The target is a tyrosine-type recombinase/integrase from the Bacillus subtilis group, or possibly one domain of it: MIYINAFEEKRYFNKFRSAIIIKLIILTGVRYEIICNLKKNNLDLKYNNLKINDYSVPLPNNFRDQFEKYLKLANELTFKKDNDFLLIEFEGEQLKKITADTANFLKNSIDRSDLNGLIKYSVVNMLKHEMNEHVIRKLTGIGTKFYEQCLEEVVDLNKDNRHLNSIFMSMASFSTL

The starting design is a 69-residue minibinder: MDPFFKVLRKLIKNPEFDEEKAKNSLDLIVILYGGEKAEEIAERLAKASPEEREKLVDELEEELKKEEQ

Predicted structure:
Amino acid sequence: MIYINAFEEKRYFNKFRSAIIIKLIILTGVRYEIICNLKKNNLDLKYNNLKINDYSVPLPNNFRDQFEKYLKLANELTFKKDNDFLLIEFEGEQLKKITADTANFLKNSIDRSDLNGLIKYSVVNMLKHEMNEHVIRKLTGIGTKFYEQCLEEVVDLNKDNRHLNSIFMSMASFSTL
Amino acid sequence: MDPFFKVLRKLIKNPEFDEEKAKNSLDLIVILYGGEKAEEIAERLAKASPEEREKLVDELEEELKKEEQ
């Protein structure tokens, strides 16, 4: 919509921001609260990455383009406040640390409102690509119980009797028996 | 990406087609993945007959895979 009133501008901005937040959770595995605290300098558009918890997370090129569109919309549509937060309310302040808007958009889009489910999806994908446990936990901030639940899904998906046999045959303790 | 398209396909196959929810699901996908061609396909999908919907979702998913490469 090229010409929209202020009420529709807010609805469009909030929807766009929620989609960005959902993608950020999927890409990084971090909690909503961490996303609310991100600053503009955490985003590096020159090298196309997002710095979180001492790690640089690369952004897919098409998501970088959508993030740039978000920044343009924030600059054009929102009220200006004196802060350096990356993701802001339409009124210009830091995002409220309440998941309701993002969870409602997710529910209305895919019949699920569980943001922890998105984190789990992200962590399971990290495990499938053999990311180190220390890196996963430091990046995402997840606890041991949550990590173990994610790990159980990967083990179940990759079960193969021939694979397990290969692992056992290569173990030093097995080879000495 | 796969979870969002899975939901969209379920919505377009539902005999009790929920047009508003399908629109929200489509908006999420288009915003997340972007591109002029994706937006064009999404507009066609919004006006599509039930018979055309699944073909257009397949076209959209393939277009977005091209853009990720």
């Amino acid at each position: 919509m090229i010409y929209i009133n202020a009420f529709e501008e807010k609805r469009y901005f909030n929807k766009f921001r929620s989609a960005i937040i959902i993608k950020l959770i999927i890409l990084t595995g971090v909690r909503y609260e961490i996303i609310c605290n991100l600053k503009k300098n955490n985003l590096d558009l020159k090298y196309n990455n997002l710095k979180i918890n001492d790690y640089s997370v690369p952004l897919p090129n098409n998501f970088r383009d959508q993030f740039e569109k978000y920044l343009k919309l924030a600059n054009e549509l929102t009220f200006k406040k004196d802060n350096d937060f990356l993701l802001i309310e339409f009124e210009g302040e830091q995002l409220k640390k309440i998941t309701a808007d993002t969870a409602n958009f997710l529910k209305n889009s895919i019949d699920r409102s569980d943001l922890n489910g998105l984190i789990k999806y992200s962590v399971v994908n990290m495990l499938k690509h053999e990311m180190n446990e220390h890196v996963i936990r430091k990046l995402t901030g997840i606890g041991t119980k949550f990590y173990e639940q994610c790990l159980e899904e990967v083990v179940d998906l990759n079960k193969d009797n021939r694979h397990l046999n290969s692992i056992f045959m290569s173990m030093a303790s097995f080879s000495t028996l | 990406m796969d979870p969002f398209f899975k939901v969209l396909r379920k919505l377009i196959k539902n005999p009790e087609f929920d047009e508003e929810k399908a629109k929200n699901s489509l908006d999420l996908i288009v915003i997340l993945y972007g591109g002029e061609k994706a937006e064009e396909i999404a507009e066609r999908l919004a006006k599509a007959s039930p018979e055309e919907r699944e073909k257009l979702v397949d076209e959209l998913e393939e277009e977005l895979k091209k853009e990720e490469q």

The site is mostly helical. It offers nonpolar side chains, including Phe16, Ala19, Ile20, Ile22, Ile26, Phe105 and Ile110, alongside Tyr121, polar Asn108 and Ser109, and charged Lys15, Lys23 and Asp111. Every structure here is modeled, and every verdict on binding is a prediction drawn from those models, not a measurement. Mutations are always in the binder, and each variant builds on the best design so far.

What happens when Lys6 goes to Gln, Val7 to Met, Leu11 to Arg and Leu28 to Tyr? The first three lie in helix 1 and the last in helix 2, with no contacts to report, since the starting design cannot be placed reliably. The set is predicted to be helpful and is kept. Met7 rests on the target's Ile110 and Asp111, while Arg11 forms a salt bridge with Asp111 and a hydrogen bond to the Asn108 backbone. Tyr28 meets Lys15, Phe105, Asn108 and Ser109, and Gln6 finds no steady partner. Both helices now have a foothold, though no single mutation can claim the credit.

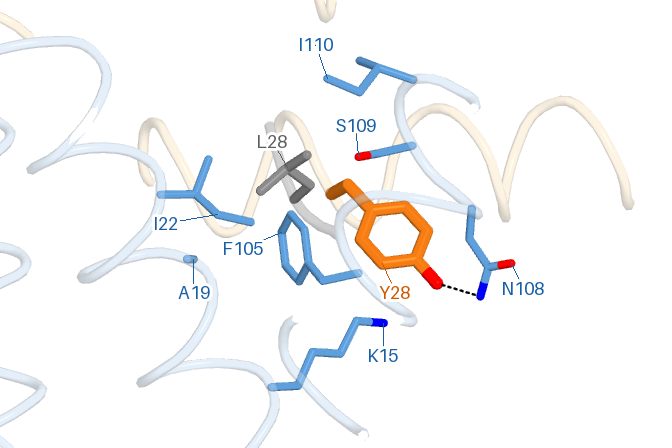
Leu28 to Tyr, with the old side chain gray, the new one orange, and target residues including Lys15, Phe105 and Asn108 blue. Only one of the repeated predictions is pictured each time, with dashes for its possible hydrogen bonds; the text goes by what most predictions agree on, which may be fewer bonds.

What about returning Tyr28 to Leu while changing Glu67 to Arg? The tyrosine hydrogen-bonds to the target's Asn108, and Glu67, in helix 4, grazes Asn62. This variant is expected to be a much stronger binder, and both mutations carry forward. Leu28 settles against Ile22, Phe105 and Ser109, the binder's Asp27 gains contact with Lys15, and Arg67 stays peripheral. Leucine may fit this largely nonpolar spot better than a bulky ring.

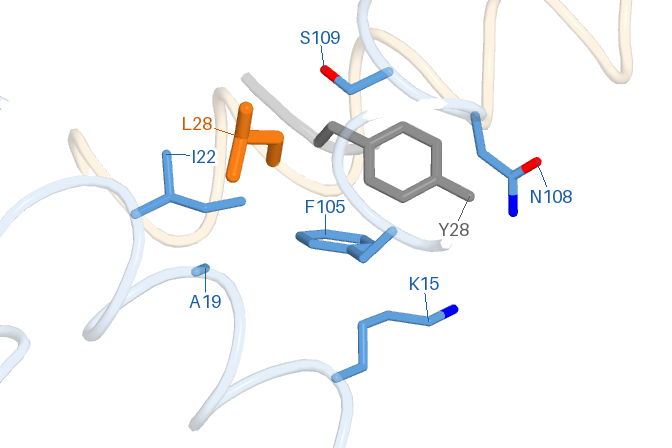
Tyr28 to Leu beside the target's Ile22, Phe105 and Ser109.

How do Arg67 to Val and Gln69 to Glu fare? Arg67 brushes the target's Asn61 and Asn62, and the terminal Gln69 makes a backbone hydrogen bond to Asn61. The pair is predicted to be very harmful. Val67 lies against Asn62, but Glu69 has no lasting contact and the binder's Glu68 leaves Pro60. A loosened tail may outweigh the contacts gained elsewhere.

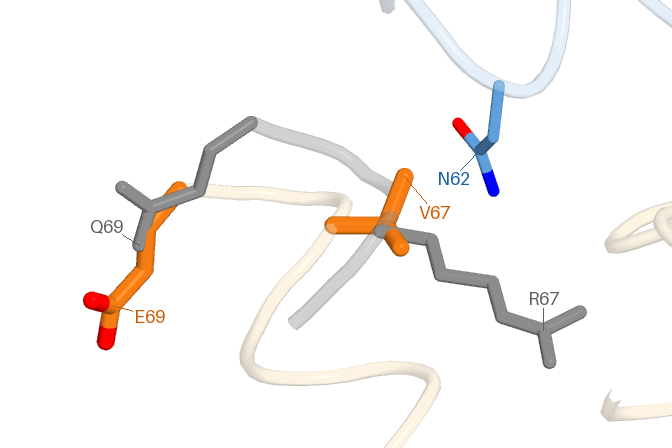
Arg67 to Val and Gln69 to Glu, with the target's Asn62.

What follows from Asp2 to Ala, Arg11 to Lys, Lys23 to Tyr and Tyr33 to Gln? Arg11 holds the target's Asp111 and the backbone of Asn108 and Ser109. Asp2 and Tyr33 skim Tyr121 and Asn62 respectively, and the binder's Lys23 sits near the like-charged Lys15. A much weaker binder is expected, with no reliable placement. Lysine keeps arginine's charge but may not reproduce its spread of hydrogen bonds, though the other mutations could also be responsible.

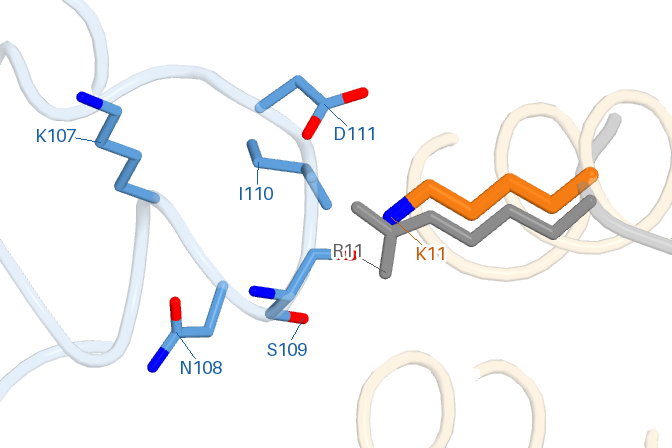
Arg11 to Lys, laid onto the earlier pose, with the target's Asn108, Ser109 and Asp111.

What if Met7 goes to Ser, Asn24 to Thr, Asp27 to Gln and Tyr33 to Asn? Met7 covers the target's Ile110 and Asp111, Asn24 touches Asn108, Asp27 pairs with Lys15 beside Phe105, and Tyr33 grazes Asn62. The combination is predicted to be strongly deleterious, and the model finds no convincing complex. Giving up methionine's nonpolar reach and aspartate's charge together is a plausible cause.

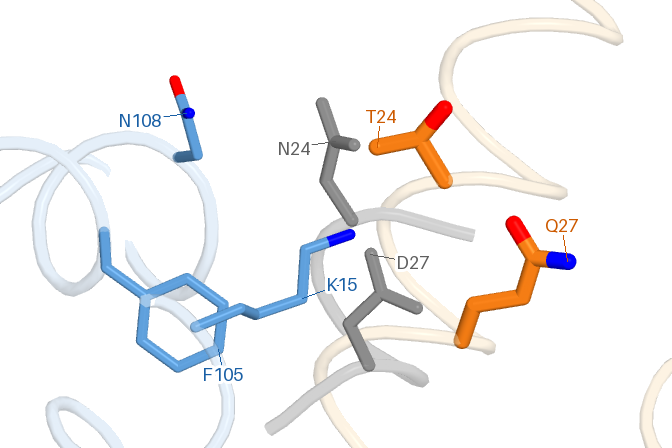
Asp27 to Gln and Asn24 to Thr, laid onto the earlier pose, with the target's Lys15, Phe105 and Asn108.

How does the design take Pro3 to Tyr, Asn24 to His, Tyr33 to Asp and Gly34 to Leu? Pro3 rests on the target's Tyr121 and Asn24 on Asn108, while the other two just reach Asn62 and Gln66. Binding is expected to be far weaker. Tyr3 spreads over Ile26, Ile110, Leu118 and Tyr121, yet the binder's Phe4 loses Ile110 and Met7 loses Asp111. The large ring may gain its contacts at its neighbors' expense.

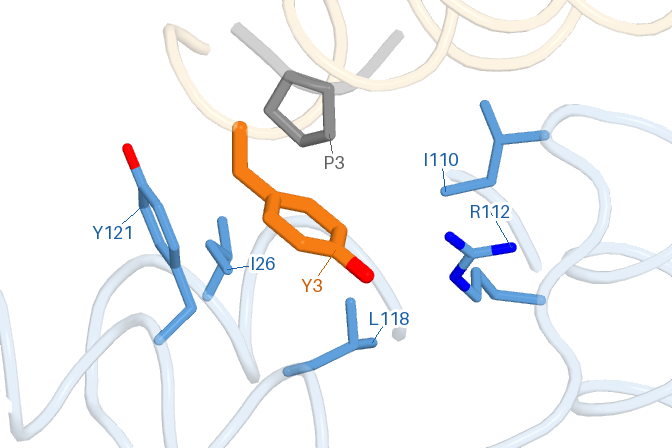
Pro3 to Tyr among the target's Ile26, Ile110, Leu118 and Tyr121.

What comes of Arg11 to Met and Asp27 to Leu? The old residues form salt bridges with the target's Asp111 and Lys15, respectively. Replacing them is predicted to be very harmful. The binder shifts, with Met11 lying along Asn108 through Asp111 and Leu27 against Lys15, Phe16 and Phe105. Nonpolar contact appears to be a poor substitute for charge pairing here.

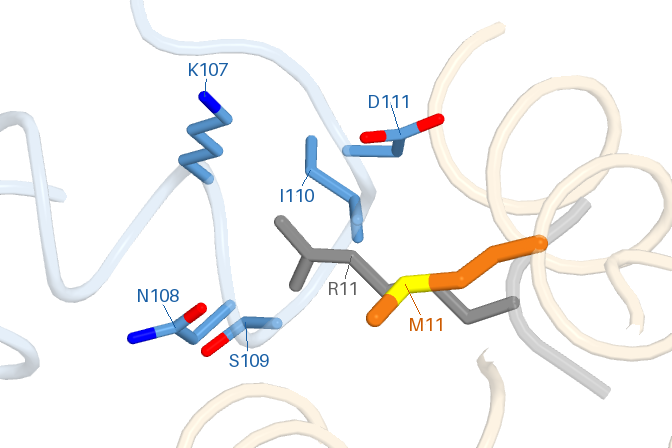
Arg11 to Met, with the old binder laid onto the new pose, near the target's Asn108 and Asp111.

And Phe4 to Tyr, Leu28 to His, Leu32 to Met and Leu64 to Asn? Phe4 sits on the target's Ile22, Ile26 and Ile110, Leu28 on Ile22, Phe105 and Ser109, and Leu32 on Ala19 and Lys23. Leu64 hardly reaches Asn62. These mutations are predicted to be highly deleterious, leaving the binding mode uncertain. Polar groups at positions 4 and 28 probably suit their greasy surroundings poorly.

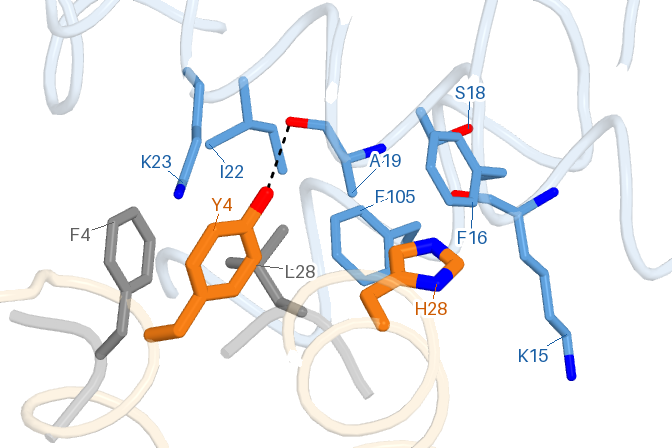
Phe4 to Tyr and Leu28 to His, with the target's Ala19, Ile22 and Phe105.

What does Ile31 to Val do on its own? This helix 2 isoleucine contacts the target's Lys15, Phe16 and Ala19. Removing one methyl group is predicted to be beneficial, making this the best design so far. Val31 lies against Phe16, Ala19 and Ile20. Elsewhere, the binder's Phe4 trades Ile22 for Tyr121, and Asn24 and Leu32 gain backbone hydrogen bonds to the target's Ser109 and Lys23. The smaller side chain seems to let the helix seat more comfortably.

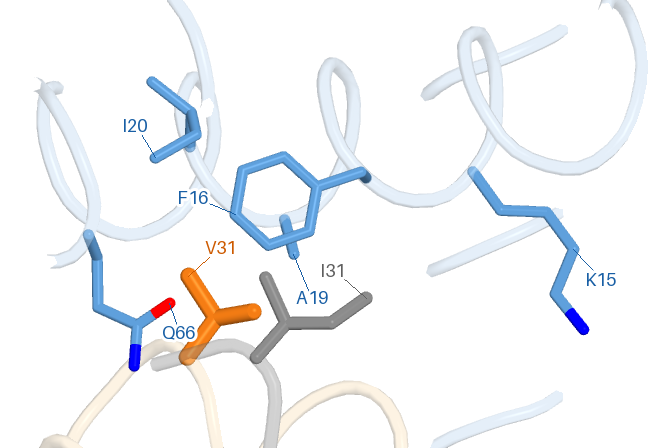
Ile31 to Val beside the target's Phe16, Ala19 and Ile20.

How about Ser25 to Tyr? The serine, also in helix 2, hydrogen-bonds to the backbone of the target's Ser109. This lone mutation is predicted to be very harmful, and no dependable pose remains. Tyrosine is probably too long to make the same bond and too bulky for the space.

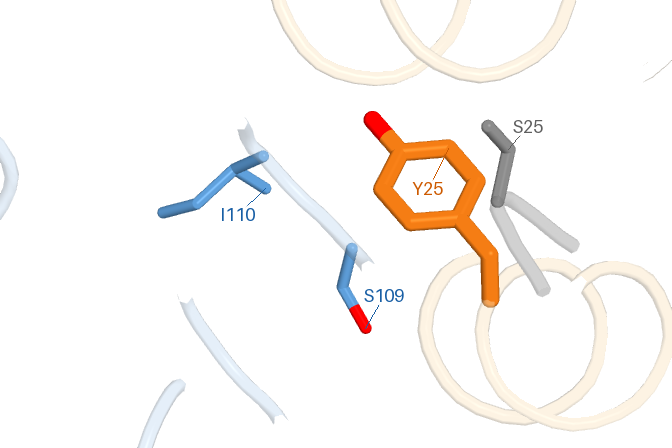
Ser25 to Tyr near the target's Ser109 and Ile110.

Where do Ser25 to Ala, Val31 to Ile, Gly34 to His and Arg67 to Glu lead? Ser25 bonds to the target's Ser109 and Val31 covers Phe16, Ala19 and Ile20, while Gly34 and Arg67 lightly touch the area around Asn62. The variant is expected to be a far weaker binder and cannot be docked with confidence. Losing the serine hydroxyl and undoing the valine mutation are both reasonable suspects.

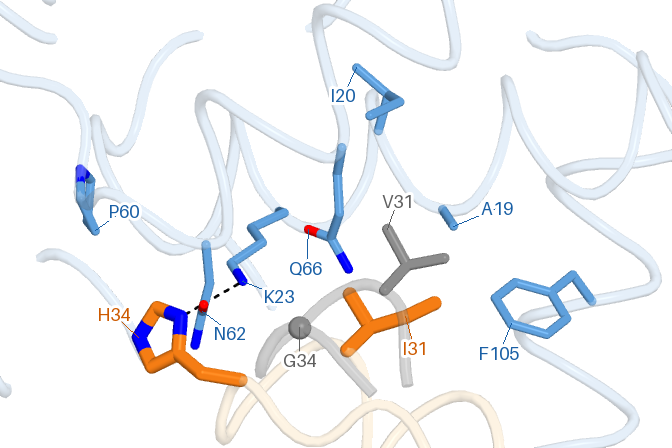
Val31 to Ile and Gly34 to His, with the target's Ala19, Ile20, Asn62 and Gln66.

What is the effect of Pro3 to Met and Met7 to Ile? In helix 1, Pro3 meets the target's Tyr121, and Met7 meets Ile110 and Asp111. The prediction is strongly deleterious, with no settled complex. Branched isoleucine may lack methionine's reach, or proline may help define the start of the helix.

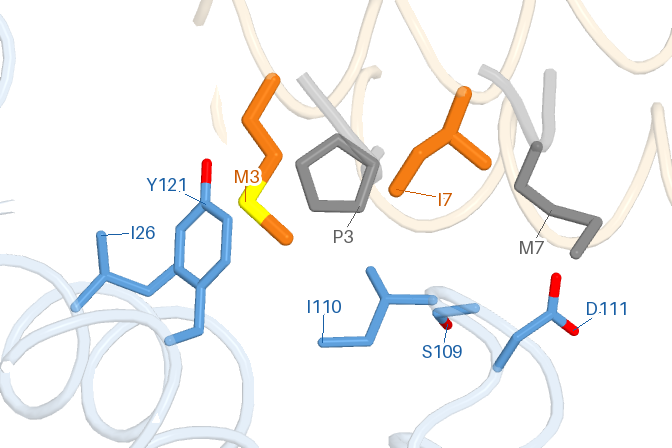
Met7 to Ile and Pro3 to Met, with the target's Ile110, Asp111 and Tyr121.

What if Pro3 goes to Val, Val31 to Asp, Gly34 to Tyr and Arg67 to Leu? Pro3 leans on the target's Tyr121 and Val31 on Phe16, Ala19 and Ile20, while the others make glancing contacts. The expected result is a much weaker binder without a trustworthy pose. Burying aspartate's charge against a nonpolar patch is a likely cost, although it is not tested alone.

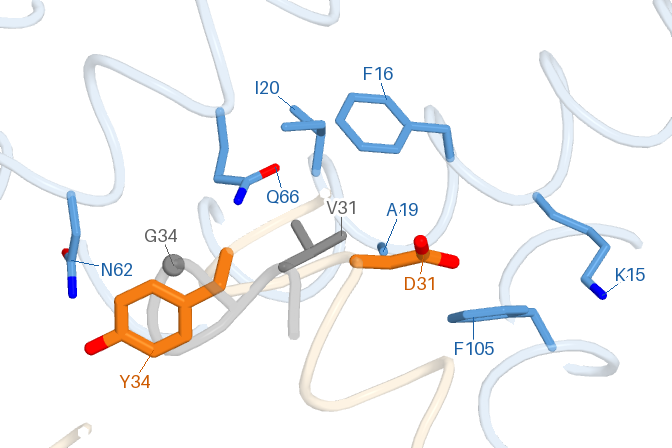
Val31 to Asp and Gly34 to Tyr, laid onto the earlier pose, with the target's Phe16, Ile20 and Gln66.

How do Asn24 to Leu and Val31 to Ile play out? Asn24 touches the target's Asn108 and makes a backbone hydrogen bond to Ser109, and Val31 reaches Ile20. Together they are predicted to be very harmful. Leu24 keeps Asn108 but lacks the hydrogen bond, Ile31 swaps Ile20 for Lys15, and the binder's Phe4 leaves Tyr121. Much of the seating gained with valine appears to be undone, and leucine may add to the penalty.

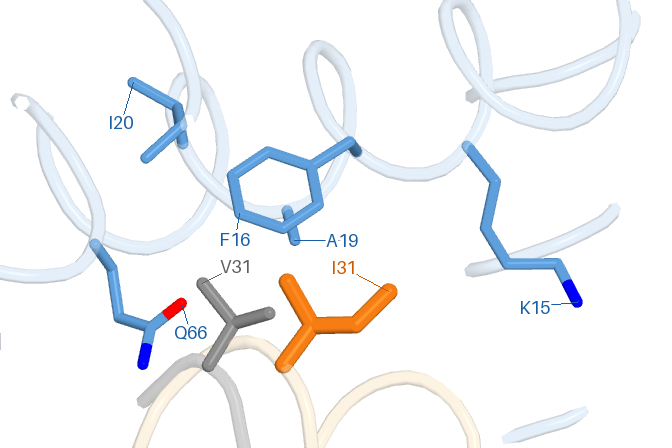
Val31 to Ile beside the target's Lys15, Phe16, Ala19 and Ile20.

What about Arg11 to Ala, Leu28 to Ile, Val31 to Leu and Leu32 to Ser? Arg11 pairs with the target's Asp111, Leu28 and Val31 share the nonpolar surface around Ala19, and Leu32 holds the target's Lys23. The set is predicted to be highly deleterious, and the binder has no clear position. It removes a salt bridge while reshaping helix 2's contact face, so the blame cannot be assigned.

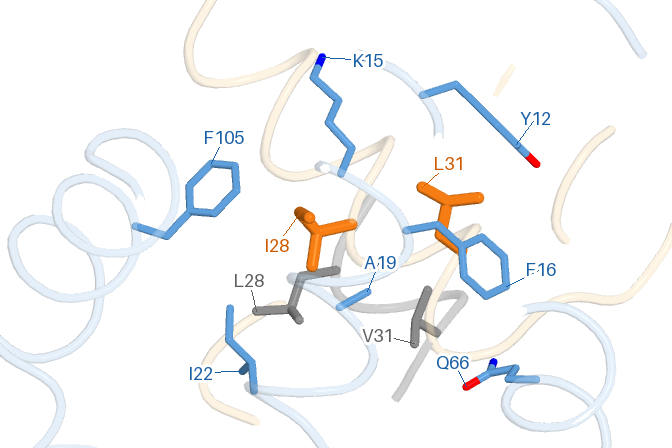
Val31 to Leu and Leu28 to Ile, with the target's Phe16, Ala19, Ile22 and Phe105.

What does Leu28 to Tyr do alone? The leucine nestles among the target's Ala19, Ile22, Phe105 and Ser109. With tyrosine, the binder is expected to be much weaker. The pose moves, and Tyr28 contacts Lys15, Ala19 and Phe105 and hydrogen-bonds to the Asp101 backbone, giving up Ile22 and Ser109. Fit seems to matter more here than an added hydrogen bond, which suggests that the first variant improved despite its tyrosine.

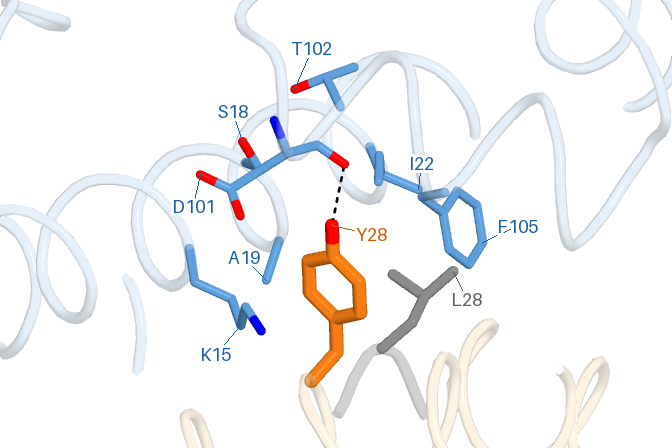
Leu28 to Tyr among the target's Lys15, Ala19, Asp101 and Phe105.

The best design overall is the Ile31 to Val variant, which also carries Lys6 to Gln, Val7 to Met, Leu11 to Arg and Glu67 to Arg. Its interface is modeled with confidence, and it is expected to be a far stronger binder than the starting design. Its sequence is: MDPFFQMLRKRIKNPEFDEEKAKNSLDLIVVLYGGEKAEEIAERLAKASPEEREKLVDELEEELKKREQ

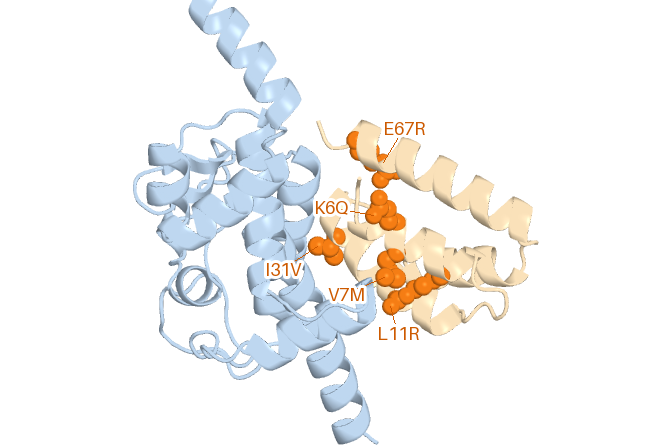
The final complex, with the target pale blue, the binder pale orange, and side chains that differ from the start as orange spheres.

The predictions favor a binder that grips this target with two helices. On helix 1, they favor nonpolar Pro3, Phe4 and Met7 over the target's Ile26, Ile110 and Tyr121, with Arg11 engaging Asp111 and the nearby backbone. On helix 2, they favor leucine at 28 against the target's Ile22 and Phe105, compact valine at 31 against Phe16, Ala19 and Ile20, and a small serine at 25 bonding to the Ser109 backbone. The binder's Asn24, Asp27 and Leu32 complete that face, meeting the target's Asn108, Lys15 and Lys23.

The evidence is cleanest at binder positions 25, 28 and 31, each of which is mutated alone: the models disfavor tyrosine at the first two and even one extra methyl group at the third. Combined mutations also argue, less directly, against trading salt bridges for nonpolar contact or placing polar and charged groups on the target's nonpolar patches.